The target is a bacterial BppU N-terminal domain-containing protein. Its site consists of several strands and adjoining loops, where hydrophobic surface lies alongside acidic side chains. The binder is a nanobody, and both chains are numbered sequentially.

Target sequence: MAFTIDKDGNITLIQGDSGELVINGLPTDKNYSVYFAIQDENRNPIGSEIELDTNNSSSVIFTITGSLTNLLTVKKDDETATYYYGIKLCNKDDFMEDTLLIGNTQIGSLNTITVYPKKVEGI

Starting nanobody: DVQLVESGGGLVQAGGSLRLSCAASGFTVSTASMYWGRQAPGKGREWVSGIDPSDGNTYYADSVKGRFTISRDNAKNTLYLQMNNLKPEDTALYYCARRNIFGPQSFYWGQGTQVTVSS

In silico complex, binder last:
């Protein structure tokens, strides 16, 4: 049960696992960047945002590293923890112009990251 | 909660220098896209400079390139704008900002610090 993504874009992973998130259907008419960020259930930011230049492609691949997912802790008594991620498109030639792709908190529908704890080895 | 508090503004003669500071709380400045913007009287807010998370690539509006330098200090959790060779047209209220990835609002803004450049 490694890093997996369901049809709705919800991620399931074991803490410390790495994987890729592919974003498709991006506009190519301007110079864009795409941002990825994680929050905990209390909306506290987790780790560094990831920024990618789209390079006039309609598709980008976010590499979500083990160093980032190691920050997604699970409480001792819990089977899992829930985190949230967001994706935002930004026109690089007008930093004030952006489009929210995922993570609209006002609707209450967010893409989730369900995290299982690491296996304990050697202890 | 995200808070941004700007300081270091003031009155300066043309050709002078100022350093603006933005003290951040509720997040670490190196983990987010950070920006400086400004608003002159009777005008809309415009962007001035930006710095990317982690790798720290910097960006500048054409009007300030070569005169302004954005930077950050993780130990103090503070964003800076070094402004050199100031011109009267740089007179504005200067704002620190953090991009909001999760909501429809594009930025969290500070309250601003006034910079006035006399000729």
């Amino acid at each position: 049960m490694a890093f997996t993504i369901d049809k709705d874009g919800n991620i399931t992973l074991i803490q410390g696992d790495s994987g890729e998130l592919v974003i498709n259907g991006l506009p190519t008419d301007k110079n864009y960047s795409v941002y990825f960020a994680i929050q905990d259930e209390n909306r506290n930011p987790i780790g560094s945002e990831i920024e990618l230049d789209t390079n006039n492609s309609s598709s980008v691949i976010f590499t979500i590293t083990g160093s980032l997912t190691n920050l997604l802790t699970v409480k001792k008594d819990d089977e899992t923890a829930t985190y949230y991620y967001g994706i935002k498109l930004c026109n690089k030639d007008d930093f004030m112009e952006d489009t929210l792709l995922i993570g609209n908190t006002q609707i209450g529908s967010l893409n989730t990251i369900t995290v299982y704890p690491k296996k304990v080895e050697g202890i | 909660d995200v808070q941004l508090v700007e300081s270091g503004g003031g009155l300066v003669q043309a050709g002078g220098s100022l350093r603006l500071s933005c003290a951040a709380s509720g997040f670490t400045v190196s983990t987010a896209s950070m920006y400086w913007g400004r608003q002159a009287p009777g005008k809309g807010r415009e962007w001035v400079s930006g710095i990317d998370p982690s790798d720290g690539n910097t960006y500048y509006a054409d009007s300030v390139k070569g005169r302004f330098t954005i930077s950050r200090d993780n130990a103090k959790n503070t964003l800076y704008l070094q402004m050199n060779n100031l011109k009267p047209e740089d007179t504005a209220l200067y704002y620190c900002a953090r991009r909001n990835i999760f909501g429809p609002q594009s930025f969290y803004w500070g309250q601003g610090t006034q910079v006035t450049v006399s000729s």

Initially, CDR1 and CDR2 meet target residues G47 to E51, CDR3 covers the strands around target A37, G86 and K88, and framework tryptophans rest against target F95 and M96. All structures and effects on binding described here are computational predictions rather than measurements. Each mutant is built on and compared with the reference, the best design so far.

For T31L+Y35N+F107D, the prediction is that binding deteriorates. In the reference, binder T31 lies against target G47 and S48, while binder Y35 and F107 contact target F95 and M96, respectively. The mutant cannot be placed reliably. Losing aromatic contact with a hydrophobic loop is a plausible cause, though no replacement is isolated.

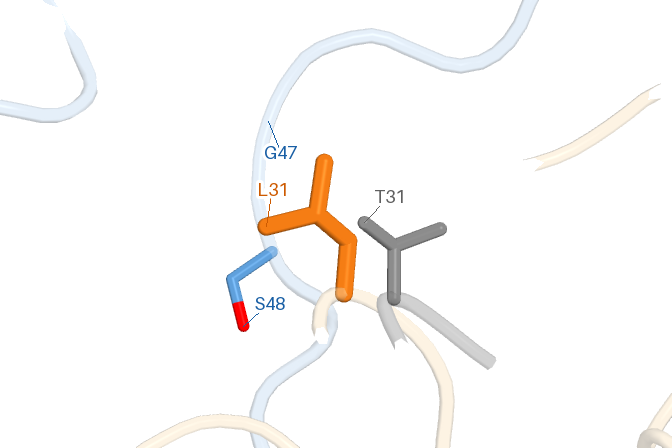
T31L beside target G47 and S48, with the old side chain gray, the new one orange and target residues blue. Each close-up shows one of several predicted models, with close polar atoms joined by dashes; a bond that most other predictions lack is treated as absent in the text.

Relative to the reference, T31G+I101V+F107L is predicted to leave complex formation about unchanged. Binder G31 keeps the backbone hydrogen bond to target E49 but loses the threonine's packing. V101 exchanges target E49 and K88 for I87, L107 moves from target M96 to F95, and binder S33 loses a hydrogen bond to target E49. The starting design remains the reference.

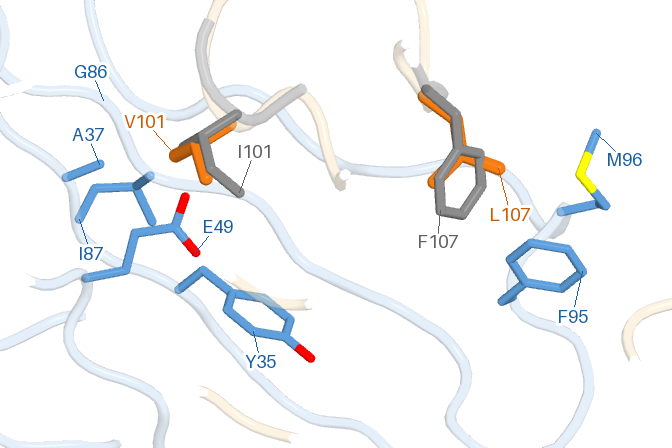
I101V and F107L with target Y35, A37, E49, G86, I87, F95 and M96.

If T31D is made, the nanobody is expected to bind better. Like threonine, aspartate rests against target G47 and S48 and pairs with the backbone of E49, so the contacts do not explain the gain. This mutant becomes the reference.

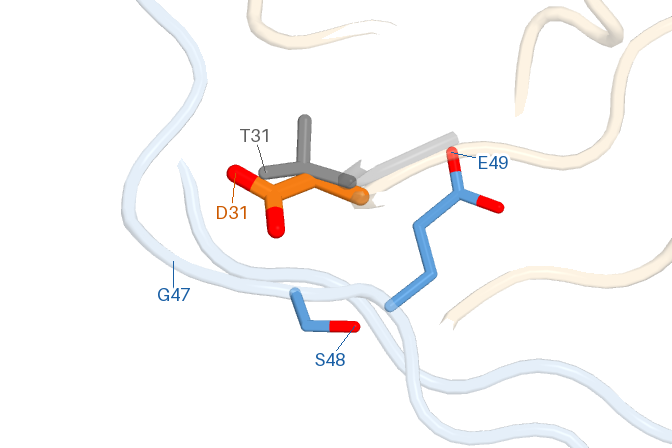
T31D beside target G47, S48 and E49.

The D31H+D52G+G103A mutant is modelled as better able to bind. Binder H31 preserves the aspartate's contacts, A103 retains the backbone hydrogen bond to target K88, and binder P104 gains contact with target L100. D52G removes a carboxylate close to target E51, which may relieve repulsion, although its contribution cannot be separated from the others. All three replacements are carried forward.

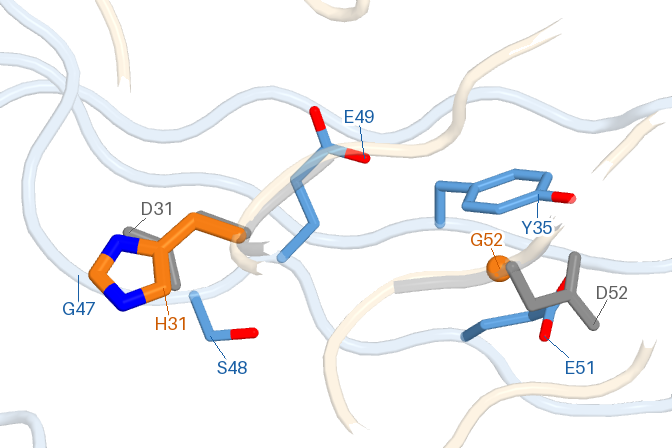
D31H and D52G with target Y35, G47, S48, E49 and E51.

The computed consequence of P53A+N57T+R99P is a loss of binding. Binder R99 contacts target K88 and C90, hydrogen-bonds to the F95 backbone and forms a salt bridge with D98. Proline, with neither charge nor donor, instead lies against target Y35. A53 only grazes target E49, T57 has no stable partner, and the nanobody shifts, so the cause may be shared.

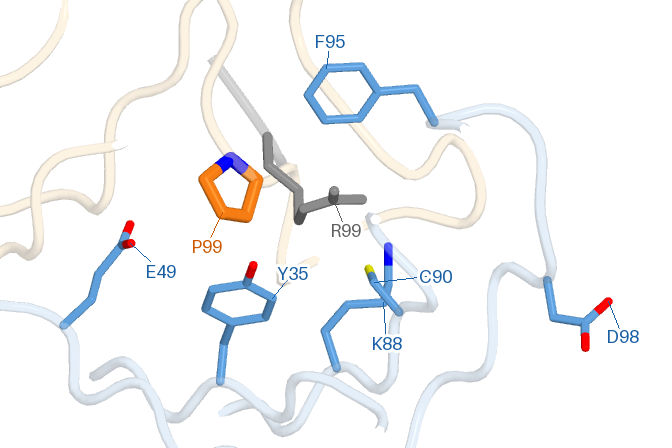
R99P with target Y35, E49, K88, C90, F95 and D98.

With H31G+N100S+F102L, predicted binding deteriorates sharply. In the reference, the binder's F102 ring spans target A37, I38, Q39, Y85 and G86, a surface that the smaller leucine may cover poorly. This remains an inference, since the mutant has no dependable bound structure and also changes elsewhere.

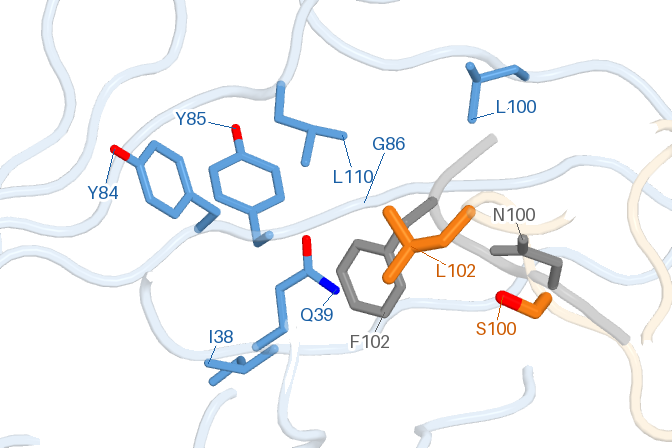
F102L and N100S, overlaid on the reference pose, with target I38, Q39, Y84, Y85, G86, L100 and L110.

Compared with the reference, P53A alone is predicted to disfavor complex formation. Proline sits against target E49 and E51, which alanine scarcely reaches. Binder S54 also loses its hydrogen bond to target S48, and binder D55 approaches the similarly charged target E51. The ring probably both supplies packing and shapes CDR2.

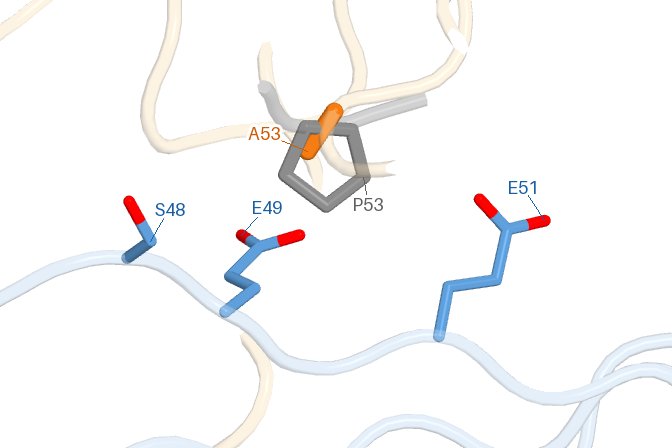
P53A beside target S48, E49 and E51.

If A32K is introduced, the nanobody is expected to bind far worse. Alanine makes only marginal contact with target E49, whereas lysine forms a salt bridge with it, but the existing bridge from binder R98 disappears. The new charge apparently displaces a better-placed partner.

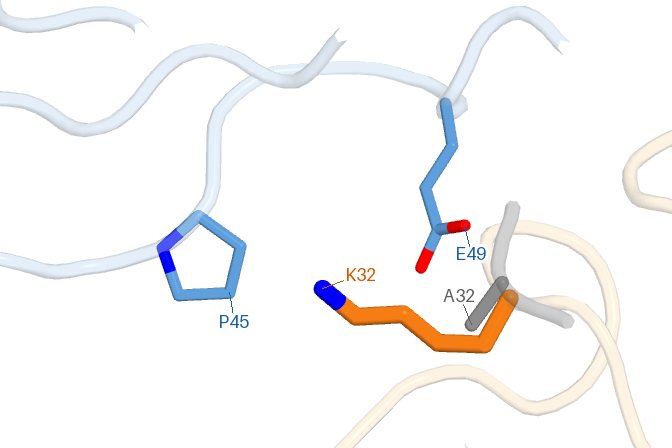
A32K beside target P45 and E49.

The I101V mutant is modelled as less able to bind. Shorter by one carbon, valine keeps target A37 and G86 and gains I87, but loses Y35, E49 and K88. Isoleucine's reach therefore seems useful. The earlier neutral mutant containing V101 retained contact with target Y35, suggesting that the cost depends on the surrounding sequence.

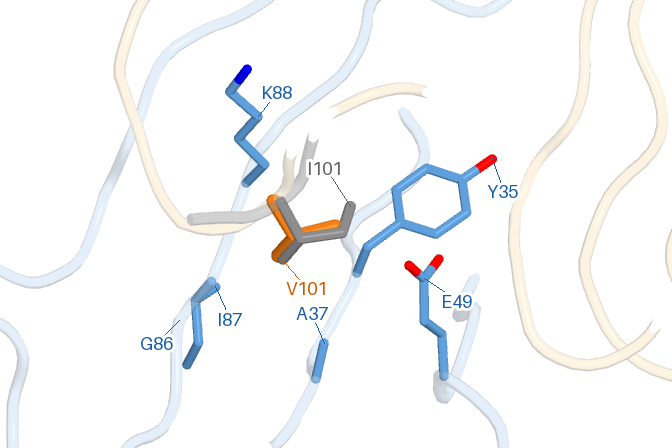
I101V with target Y35, A37, E49, G86, I87 and K88.

G52D+P53G+F107L brings a large predicted loss of binding, and its placement is uncertain. It restores an acid where the reference approaches target E51, removes the proline lying against target E49 and E51, and replaces the ring contacting target M96. Repulsion and a more flexible CDR2 could both contribute.

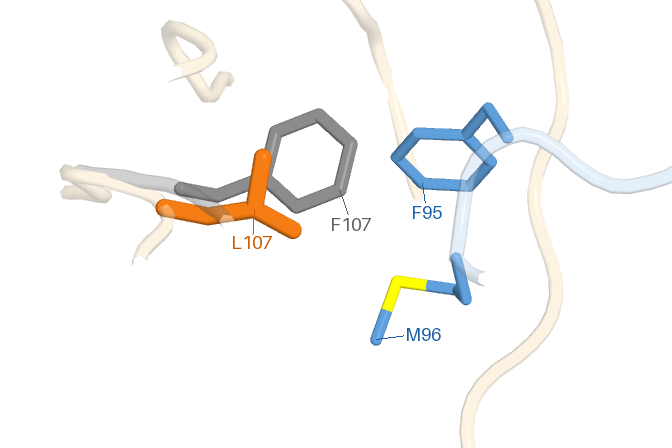
F107L beside target F95 and M96.

For H31G+P53G+N100R, the prediction is that binding deteriorates greatly. Glycines replace the side chains that meet target G47, S48, E49 and E51, while arginine enters a position that bonds to target K88 through its backbone. Looser loops are a possible explanation, but no reliable complex emerges to support it.

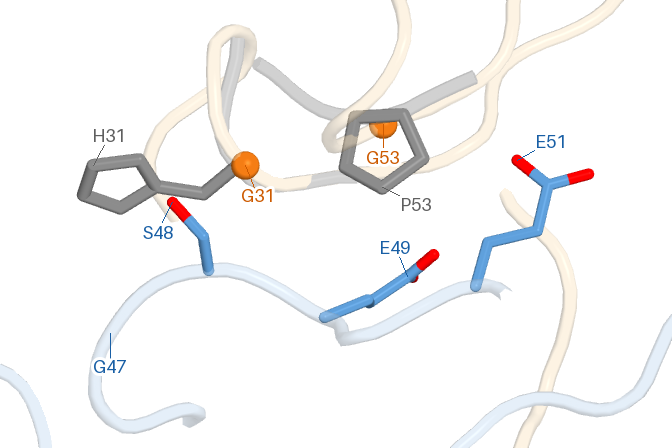
H31G and P53G with target G47, S48, E49 and E51.

Relative to the reference, S33R is computed to disfavor complex formation. Arginine gains packing and a hydrogen bond with target Y35, plus a salt bridge to E51, but gives up serine's backbone hydrogen bond to target E49. The close fit of the small residue may matter more than these additions.

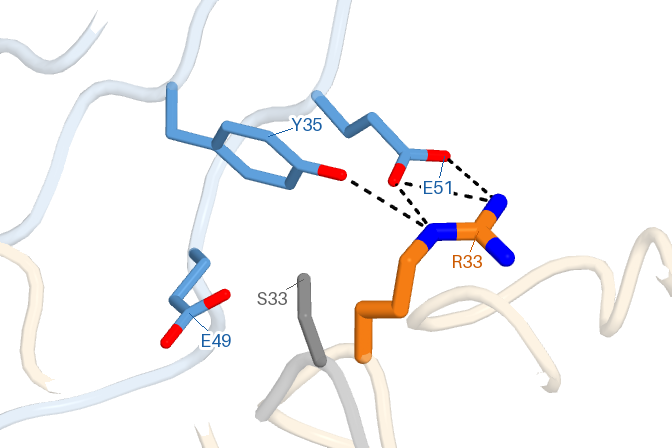
S33R with target Y35, E49 and E51.

With Y59F in place, the nanobody is expected to bind worse. The ring still meets target F95, but removing the hydroxyl eliminates a hydrogen bond to target E51. Because the replacement is so small, that bond is the likely explanation.

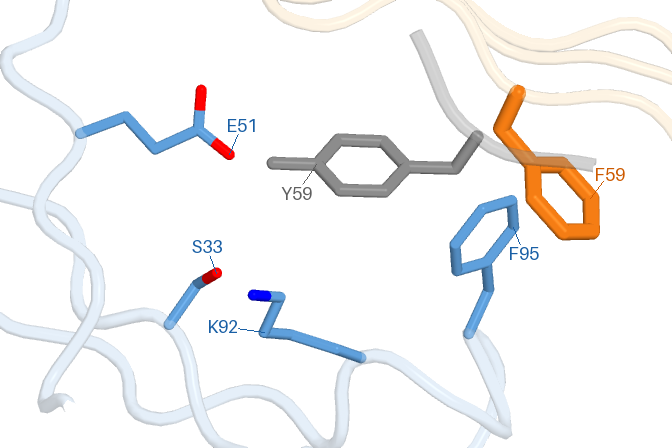
Y59F with target S33, E51, K92 and F95.

The N57R+I101Q+P104W mutant is modelled as far less able to bind. Binder Q101 hydrogen-bonds to target E49 but loses contact with G86 and K88. W104 merely brushes the region around target L100, where proline sits snugly, and R57 hardly reaches target E51 and D53. A polar amide in place of isoleucine may be costly, though the effects are entangled.

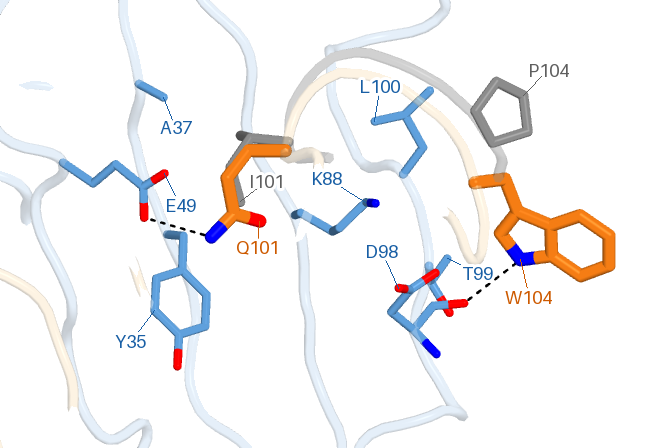
I101Q and P104W with target Y35, A37, E49, K88, D98, T99 and L100.

The predicted consequence of N100L is a gain in binding, and the replacement is kept. The backbone hydrogen bond to target K88 persists, while binder R99 gains contact with target Y35 and binder P104 loses contact with target L100. Leucine adds no target contact itself, so it may act through the shape of CDR3.

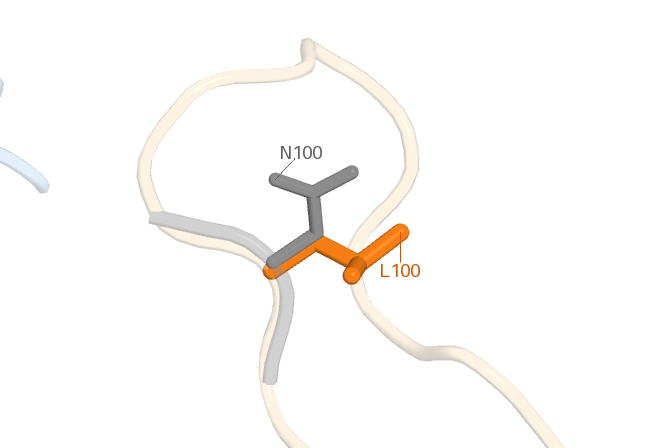
N100L, with no target residue near enough to be drawn.

The best design overall carries T31H+D52G+N100L+G103A. It has a confidently modelled interface and is predicted to bind far better than the starting nanobody.

Final nanobody: DVQLVESGGGLVQAGGSLRLSCAASGFTVSHASMYWGRQAPGKGREWVSGIGPSDGNTYYADSVKGRFTISRDNAKNTLYLQMNNLKPEDTALYYCARRLIFAPQSFYWGQGTQVTVSS

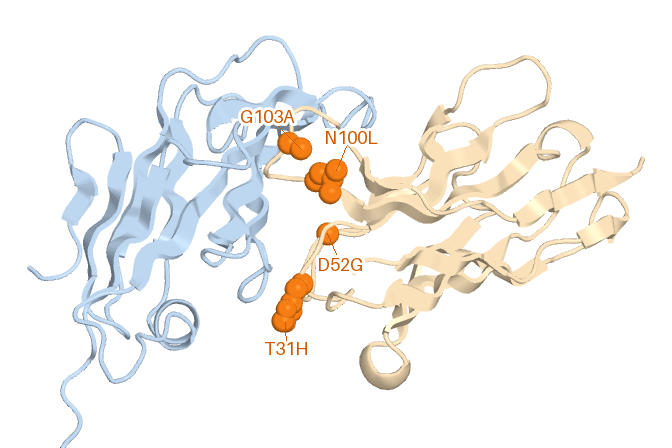
The final complex, with the target pale blue, the binder pale orange and side chains that differ from the start as orange spheres.

The predictions favor a binder whose CDR3 lays substantial hydrophobic side chains, I101 and F102, across the target's strands, while backbone groups at binder positions 100, 103 and 105 bond to target K88. Leucine suits position 100, and alanine is accommodated at 103. Binder R98 and R99 pair with target E49 and D98, respectively, and the binder's aromatic Y35, W47, Y59, F107 and W109 gather around target F95 and M96.

Along the target's G47 to E51 stretch, the favored binder keeps backbone pairing at position 31, small residues at 32 and 33, proline at 53, the tyrosine hydroxyl at 59 and, probably, no acid at 52. The predictions argue against trimming the hydrophobic side chains or making them polar, and against long basic residues at 32 or 33, whose new salt bridges come at the expense of existing bonds.